Client: The target is a DUF4325 domain-containing protein from Bacillota: MIIKIKDFAQGDTAVSYEEGRKCYDLMKEGLNRGEKIVLDFNDVKYVITAFLNPVIGDAILNYDKNIMNKIDINNASTDIIEKIKLVKEGALIKREDLDE

The starting nanobody, numbered sequentially along its chain, is: QVQLVESGGGLVQPGGSLRLSCAASGFTLSDYHMNWVRQPPGKGLEWVSGIMRDGSKATYADSVEGRFTIIRDNDKKMVYLQMTSLKTEDTAVYYCAREPRPDDKDPEDDVLVEGQGTQVTVSS

Structure prediction before any mutation:
Amino acid sequence: MIIKIKDFAQGDTAVSYEEGRKCYDLMKEGLNRGEKIVLDFNDVKYVITAFLNPVIGDAILNYDKNIMNKIDINNASTDIIEKIKLVKEGALIKREDLDE
Amino acid sequence: QVQLVESGGGLVQPGGSLRLSCAASGFTLSDYHMNWVRQPPGKGLEWVSGIMRDGSKATYADSVEGRFTIIRDNDKKMVYLQMTSLKTEDTAVYYCAREPRPDDKDPEDDVLVEGQGTQVTVSS
């Protein structure tokens, strides 16, 4: 399943938690079928963490801790990749607390 | 409590310059990416610029790139927006916005606007 992040952006920026929630709801359809998800950041210049929290964070909290093996990131700029890494690390810490 | 206090707005002519200030308190500024957003008359909020928590990268909307500069001073707990070559379409209320942390357990929503903003009016 390929998801174009541009479809959830306002112009060239993904700056809405609400749109992040919609993106995650679409991701769940593929993840629940065991499909690999490709998040395509083509034509996306900026992303706030409010968008990424449901897309990356909730996936890690609500699925297997290795769910990121099913989620590929394509065409993301260096700053977007760094934010994704921060969200992933934060969610893994929260999940560790829940598993205990 | 989290407070963001914007100042430095005013009335300027096209081609003019302004520097907006944002004084942050009630949280550790260096833990947060920060943004400027604006609300033009009769329109919704529009993202203007963002800066990484350590200041390593700043990003701008296409409409302001090359004219606006976002600056942070974590030691003074300040964020600035240096605006040059101002246009009538830059007329808006400008807000400083704290970007949510990736590991917040209780994100309410976008949480873009905490202060009253500062009015920028560009008119000949």

Consultant: All structures and effects here come from a prediction model, with no binding measurements behind them.

Client: Binder Asp103 only grazes target Gly90. Does D103Y reduce affinity?

Consultant: No, predicted affinity stays about the same. Tyr103 lies against a helical surface including target Leu61, Val87 and Lys94, and hydrogen-bonds to Asn53 and Asp58, while binder Arg53 leaves target Leu86. The contacts don't explain why so much new packing brings no gain. The starting design remains the template, our best so far.

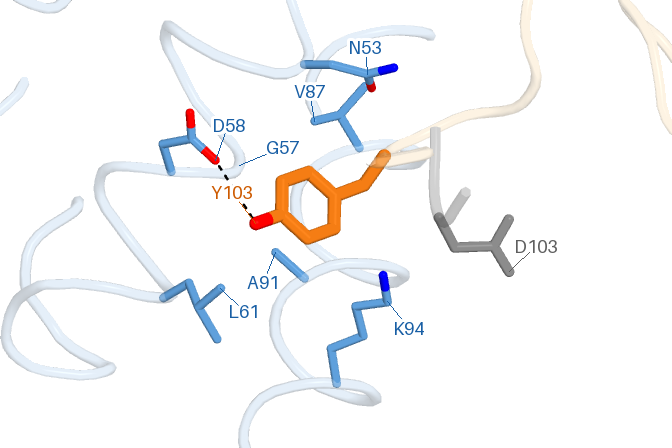
D103Y near target Asn53, Asp58 and Val87, with the old side chain gray, the new one orange and target residues blue. Only one of the repeated predictions is pictured each time, with dashes for its possible hydrogen bonds; the text counts only contacts that most of the models share.

Client: Binder Asp109 brushes target Tyr17. Would you expect D109V to help engagement?

Consultant: Yes, it should help, and this mutant becomes the template. Val109 only skims target Tyr17 and Ala50, but binder Arg53 trades its contact with target Leu86 for a salt bridge to Glu82. The benefit may be indirect, or come from removing a charge beside a nonpolar patch.

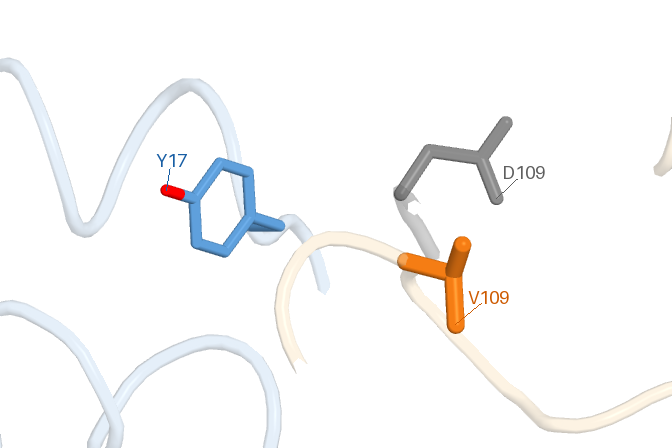
D109V beside target Tyr17.

Client: Binder Asp110 hydrogen-bonds to the backbone of target Tyr17. Is D110L better, worse or equivalent?

Consultant: Worse, by prediction. The mutant cannot be placed reliably on the target. Leucine's side chain cannot accept a hydrogen bond, so an anchor is probably lost.

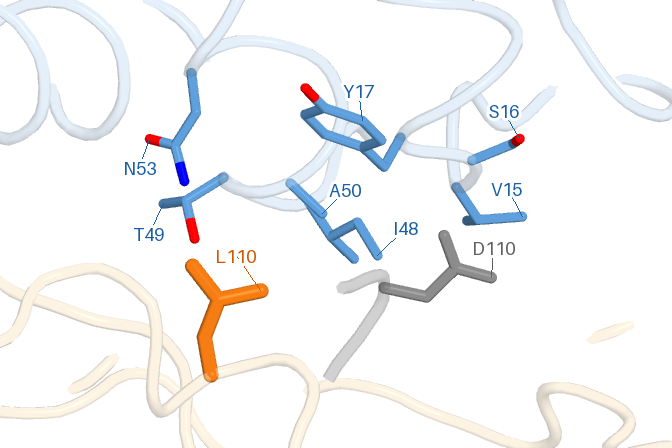
D110L laid onto the earlier design's pose, near target Ser16 and Tyr17.

Client: Binder Met52 rests against target Asp79, Glu82 and Lys83. Does M52Q reduce affinity?

Consultant: Yes, predicted affinity falls, and the binding arrangement becomes uncertain. Methionine may suit the carbon stretches of those charged side chains better than a polar amide does.

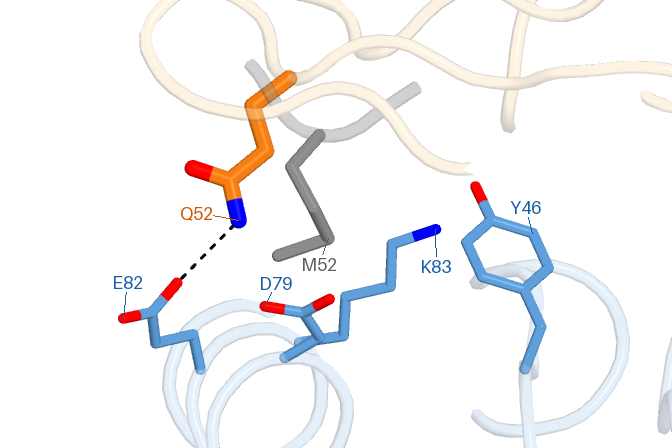
M52Q near target Asp79, Glu82 and Lys83.

Client: Binder Pro107 lightly touches target Tyr17, Asn53 and Lys94. Should P107L help engagement?

Consultant: No, modelled engagement seems unaffected, so proline stays. Leu107 settles against target Asn53, and binder Trp47 reaches target Ile48, but these additions apparently matter little.

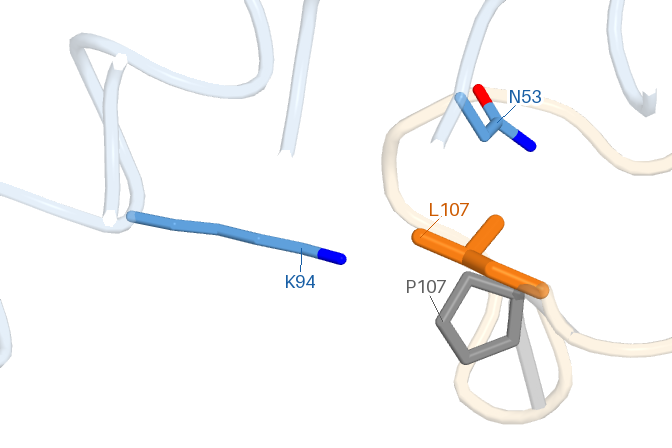
P107L near target Asn53 and Lys94.

Client: Binder Asn35 has marginal contact with target Ile48. How does N35F rate: better, worse or equivalent?

Consultant: A far worse binder in the prediction, with no dependable placement. A phenyl ring is probably too bulky here, and it removes a polar group too.

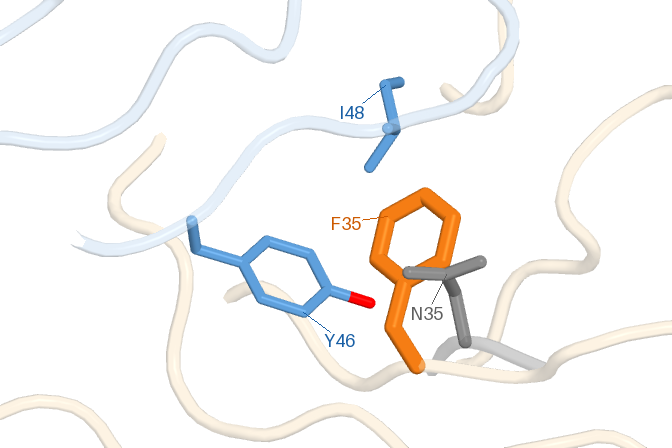
N35F beside target Tyr46 and Ile48.

Client: Binder His33 leans on target Lys83. Does H33F weaken binding?

Consultant: No, it greatly raises predicted affinity and joins the template. Phe33 keeps target Lys83 and adds Thr49 and Leu86. A larger, nonpolar ring plausibly fits better among the threonine methyl, the leucine and the lysine's carbon chain.

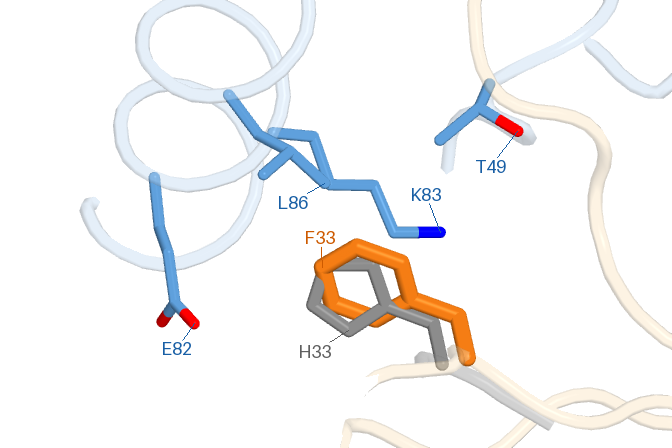
H33F among target Thr49, Lys83 and Leu86.

Client: Binder Arg53 forms a salt bridge with target Glu82. Would you expect R53W to help?

Consultant: No, it should hinder engagement. Trp53 hydrogen-bonds to target Glu82 and lies against it and Leu86, but that seems a poor exchange for the charge pair.

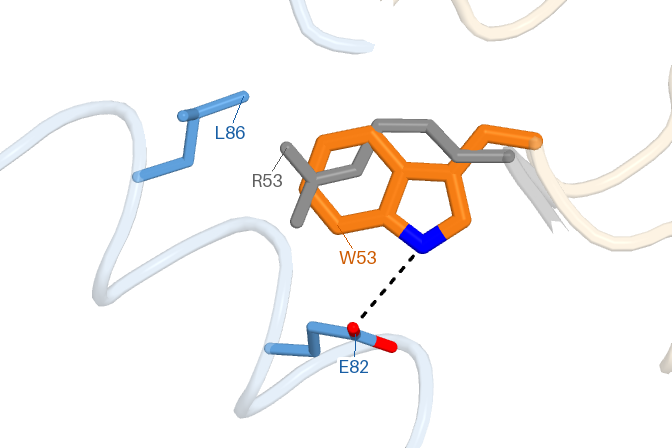
R53W beside target Glu82 and Leu86.

Client: Binder Asn35 now grazes target Tyr46 and Ile48. Evaluate N35H: better, worse or equivalent?

Consultant: Predicted to be far worse. His35 presses against target Tyr46. Despite some gains nearby, binder Phe33 loses target Thr49, and the backbones of binder Ile51 and Pro100 lose hydrogen bonds to the target. The ring may be nudging its neighbours out of place.

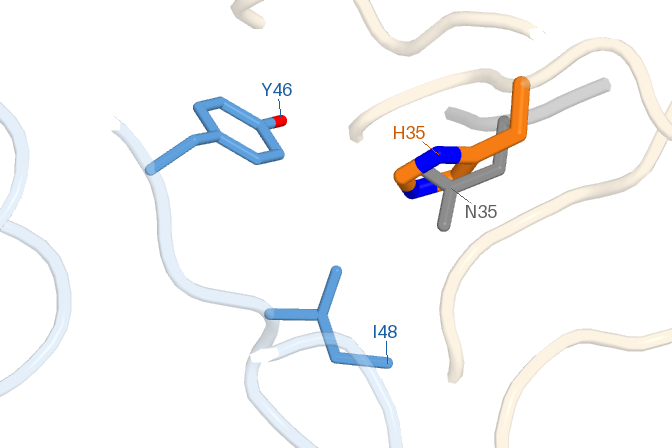
N35H beside target Tyr46 and Ile48.

Client: Binder Glu99 hydrogen-bonds to target Tyr46 and the Thr49 backbone, nestles against Ile48 and Thr49, and forms a salt bridge with Lys83. Does E99D reduce affinity?

Consultant: Yes, computed affinity drops sharply. Asp99 keeps most of those contacts and adds a hydrogen bond to target Thr49, but loses the one to Tyr46. The charge is unchanged, so glutamate's extra reach probably matters.

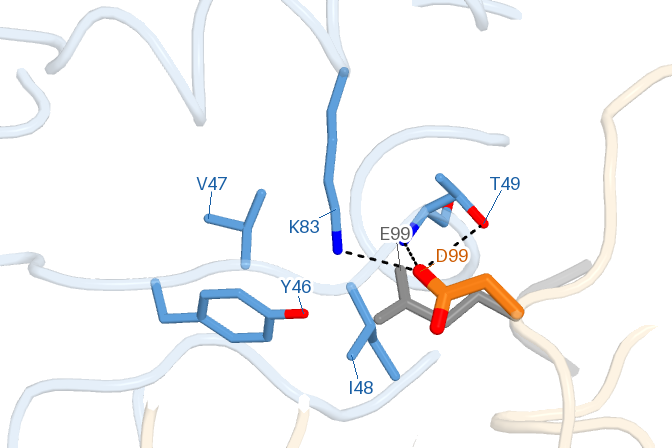
E99D among target Tyr46, Thr49 and Lys83.

Client: Given those same contacts of binder Glu99, would E99V help engagement?

Consultant: No, it should hinder it severely, and no convincing complex emerges. Valine offers neither the reach nor the carboxylate that the polar network appears to need.

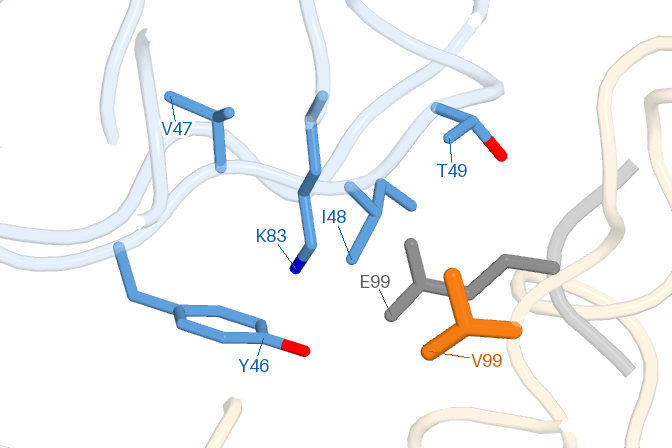
E99V among target Tyr46, Thr49 and Lys83.

Client: Back to binder Arg53, paired with target Glu82. Is R53P better, worse or equivalent?

Consultant: Worse, as modelled. Pro53 makes no lasting target contact, and binder Phe33, Ile51 and Lys57 lose interactions too. Proline may distort the loop, though the missing salt bridge could explain both this mutant and R53W.

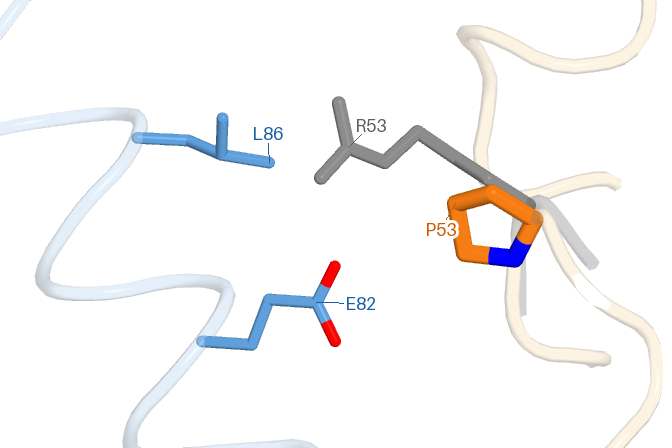
R53P near target Glu82 and Leu86.

Client: In the current template, binder Asp103 has no stable target contact. Does D103Y reduce affinity here?

Consultant: No, it raises predicted affinity, and this mutant becomes the template. Tyr103 spreads across target Asn53, Gly57, Leu61, Val87, Gly90, Ala91 and Lys94, hydrogen-bonding to Asp58 and, through its own backbone, to Asn53. The small glycines and alanine probably leave room for the ring. Similar contacts give no gain in the starting design, so the benefit may depend on D109V, H33F or both.

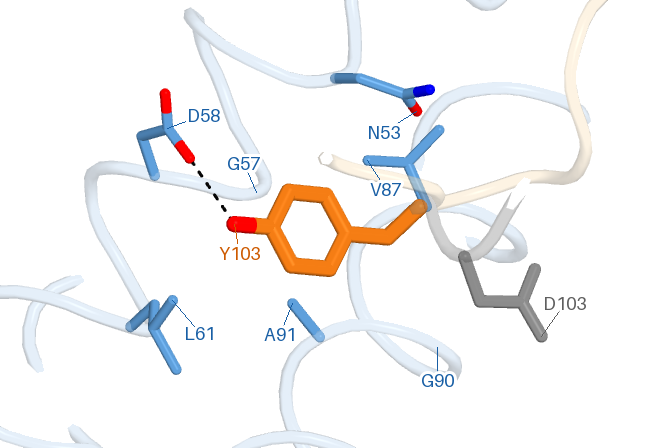
D103Y near target Asn53, Asp58 and Leu61, with the old binder laid onto the new pose.

Client: Binder Asn35 now hydrogen-bonds to target Tyr46. Would you expect N35S to help?

Consultant: No, it should hinder engagement greatly. Ser35 hardly reaches target Tyr46. With smaller and larger replacements all faring badly, asparagine seems to supply a particular combination of size and polarity.

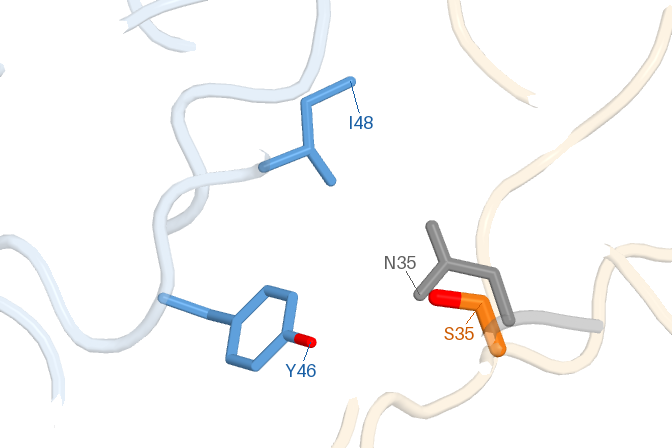
N35S beside target Tyr46 and Ile48.

Client: Binder Phe33 sits against target Thr49, Lys83 and Leu86. Evaluate F33Y: better, worse or equivalent?

Consultant: A far worse binder, by prediction. Tyr33 keeps target Thr49 and Lys83 but loses Leu86, and binder Lys105 loses its salt bridge to target Asp58. The hydroxyl may be hard to accommodate in a site that seems to prefer phenylalanine to either polar ring.

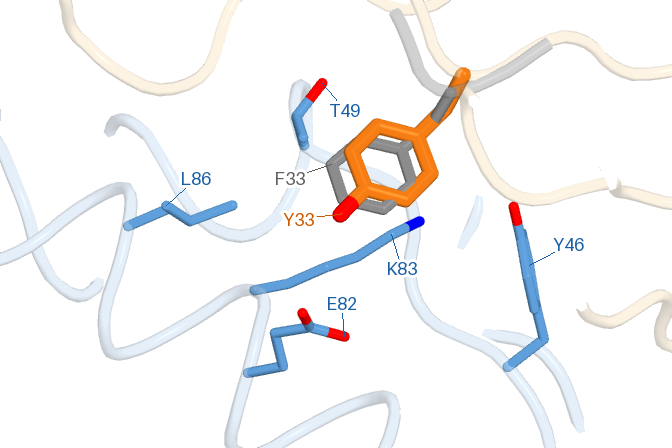
F33Y among target Thr49, Lys83 and Leu86.

Client: Binder Val109 skims target Tyr17 and Ala50. Does V109Y reduce affinity?

Consultant: Yes, it lowers predicted affinity. Tyr109 touches the same residues just as faintly, and binder Arg53 regains target Leu86, so the contacts don't explain the decline. A compact nonpolar residue may simply suit this loop.

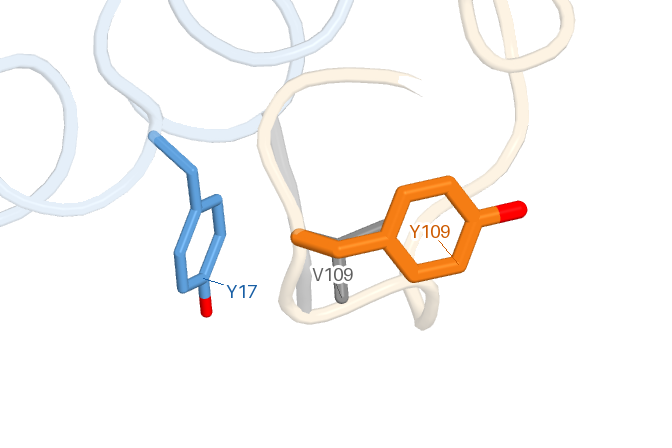
V109Y beside target Tyr17.

Client: The backbone of binder Arg101 hydrogen-bonds to target Asn53. Should R101G help engagement?

Consultant: No, it is expected to hinder it. Gly101 only brushes target Asn53, and binder Tyr103 loses its hold on that residue too. Glycine could make the same backbone bond, so added loop flexibility is a likely cause.

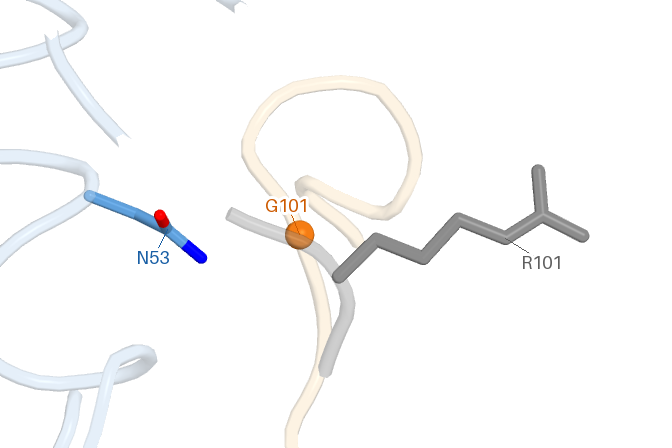
R101G beside target Asn53.

Client: Which design is best overall?

Consultant: The template carrying H33F, D103Y and D109V, predicted to bind far better than the start: QVQLVESGGGLVQPGGSLRLSCAASGFTLSDYFMNWVRQPPGKGLEWVSGIMRDGSKATYADSVEGRFTIIRDNDKKMVYLQMTSLKTEDTAVYYCAREPRPYDKDPEVDVLVEGQGTQVTVSS

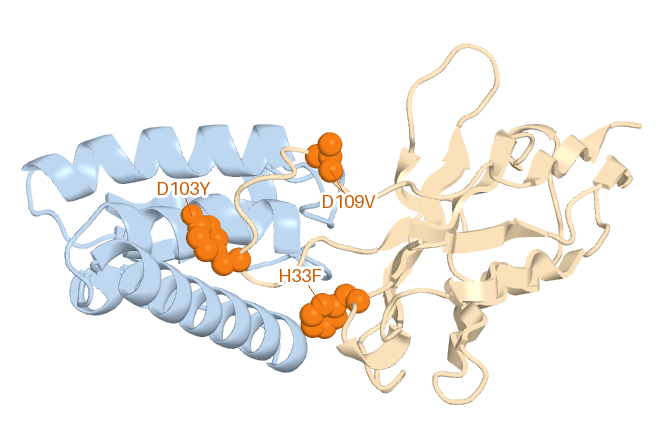
The final complex, target pale blue and binder pale orange, with side chains that differ from the start as orange spheres.

Client: What does this target want from a binder?

Consultant: The predictions favor a precisely fitted polar centre: binder Glu99 spanning target Tyr46, Thr49 and Lys83, with binder Asn35 also bonding to that tyrosine. Around it they favor aromatic rings, with binder Phe33 against target Leu86 and binder Tyr103 across the helical surface by target Asp58. Support comes from binder Arg53 paired with target Glu82, binder Met52 against target Asp79, and binder Asp110 on the backbone of target Tyr17, with a compact valine at binder position 109. Binder Trp47 and Thr59 also cover target Tyr46, though no mutant tests them.

On the binder, the predictions argue against resizing Asn35, shortening Glu99, adding polarity at positions 33 or 52, removing the charges at 53 or 110, and putting glycine at 101. Extra contact alone is no guarantee, and a change that is neutral in one template can help in another.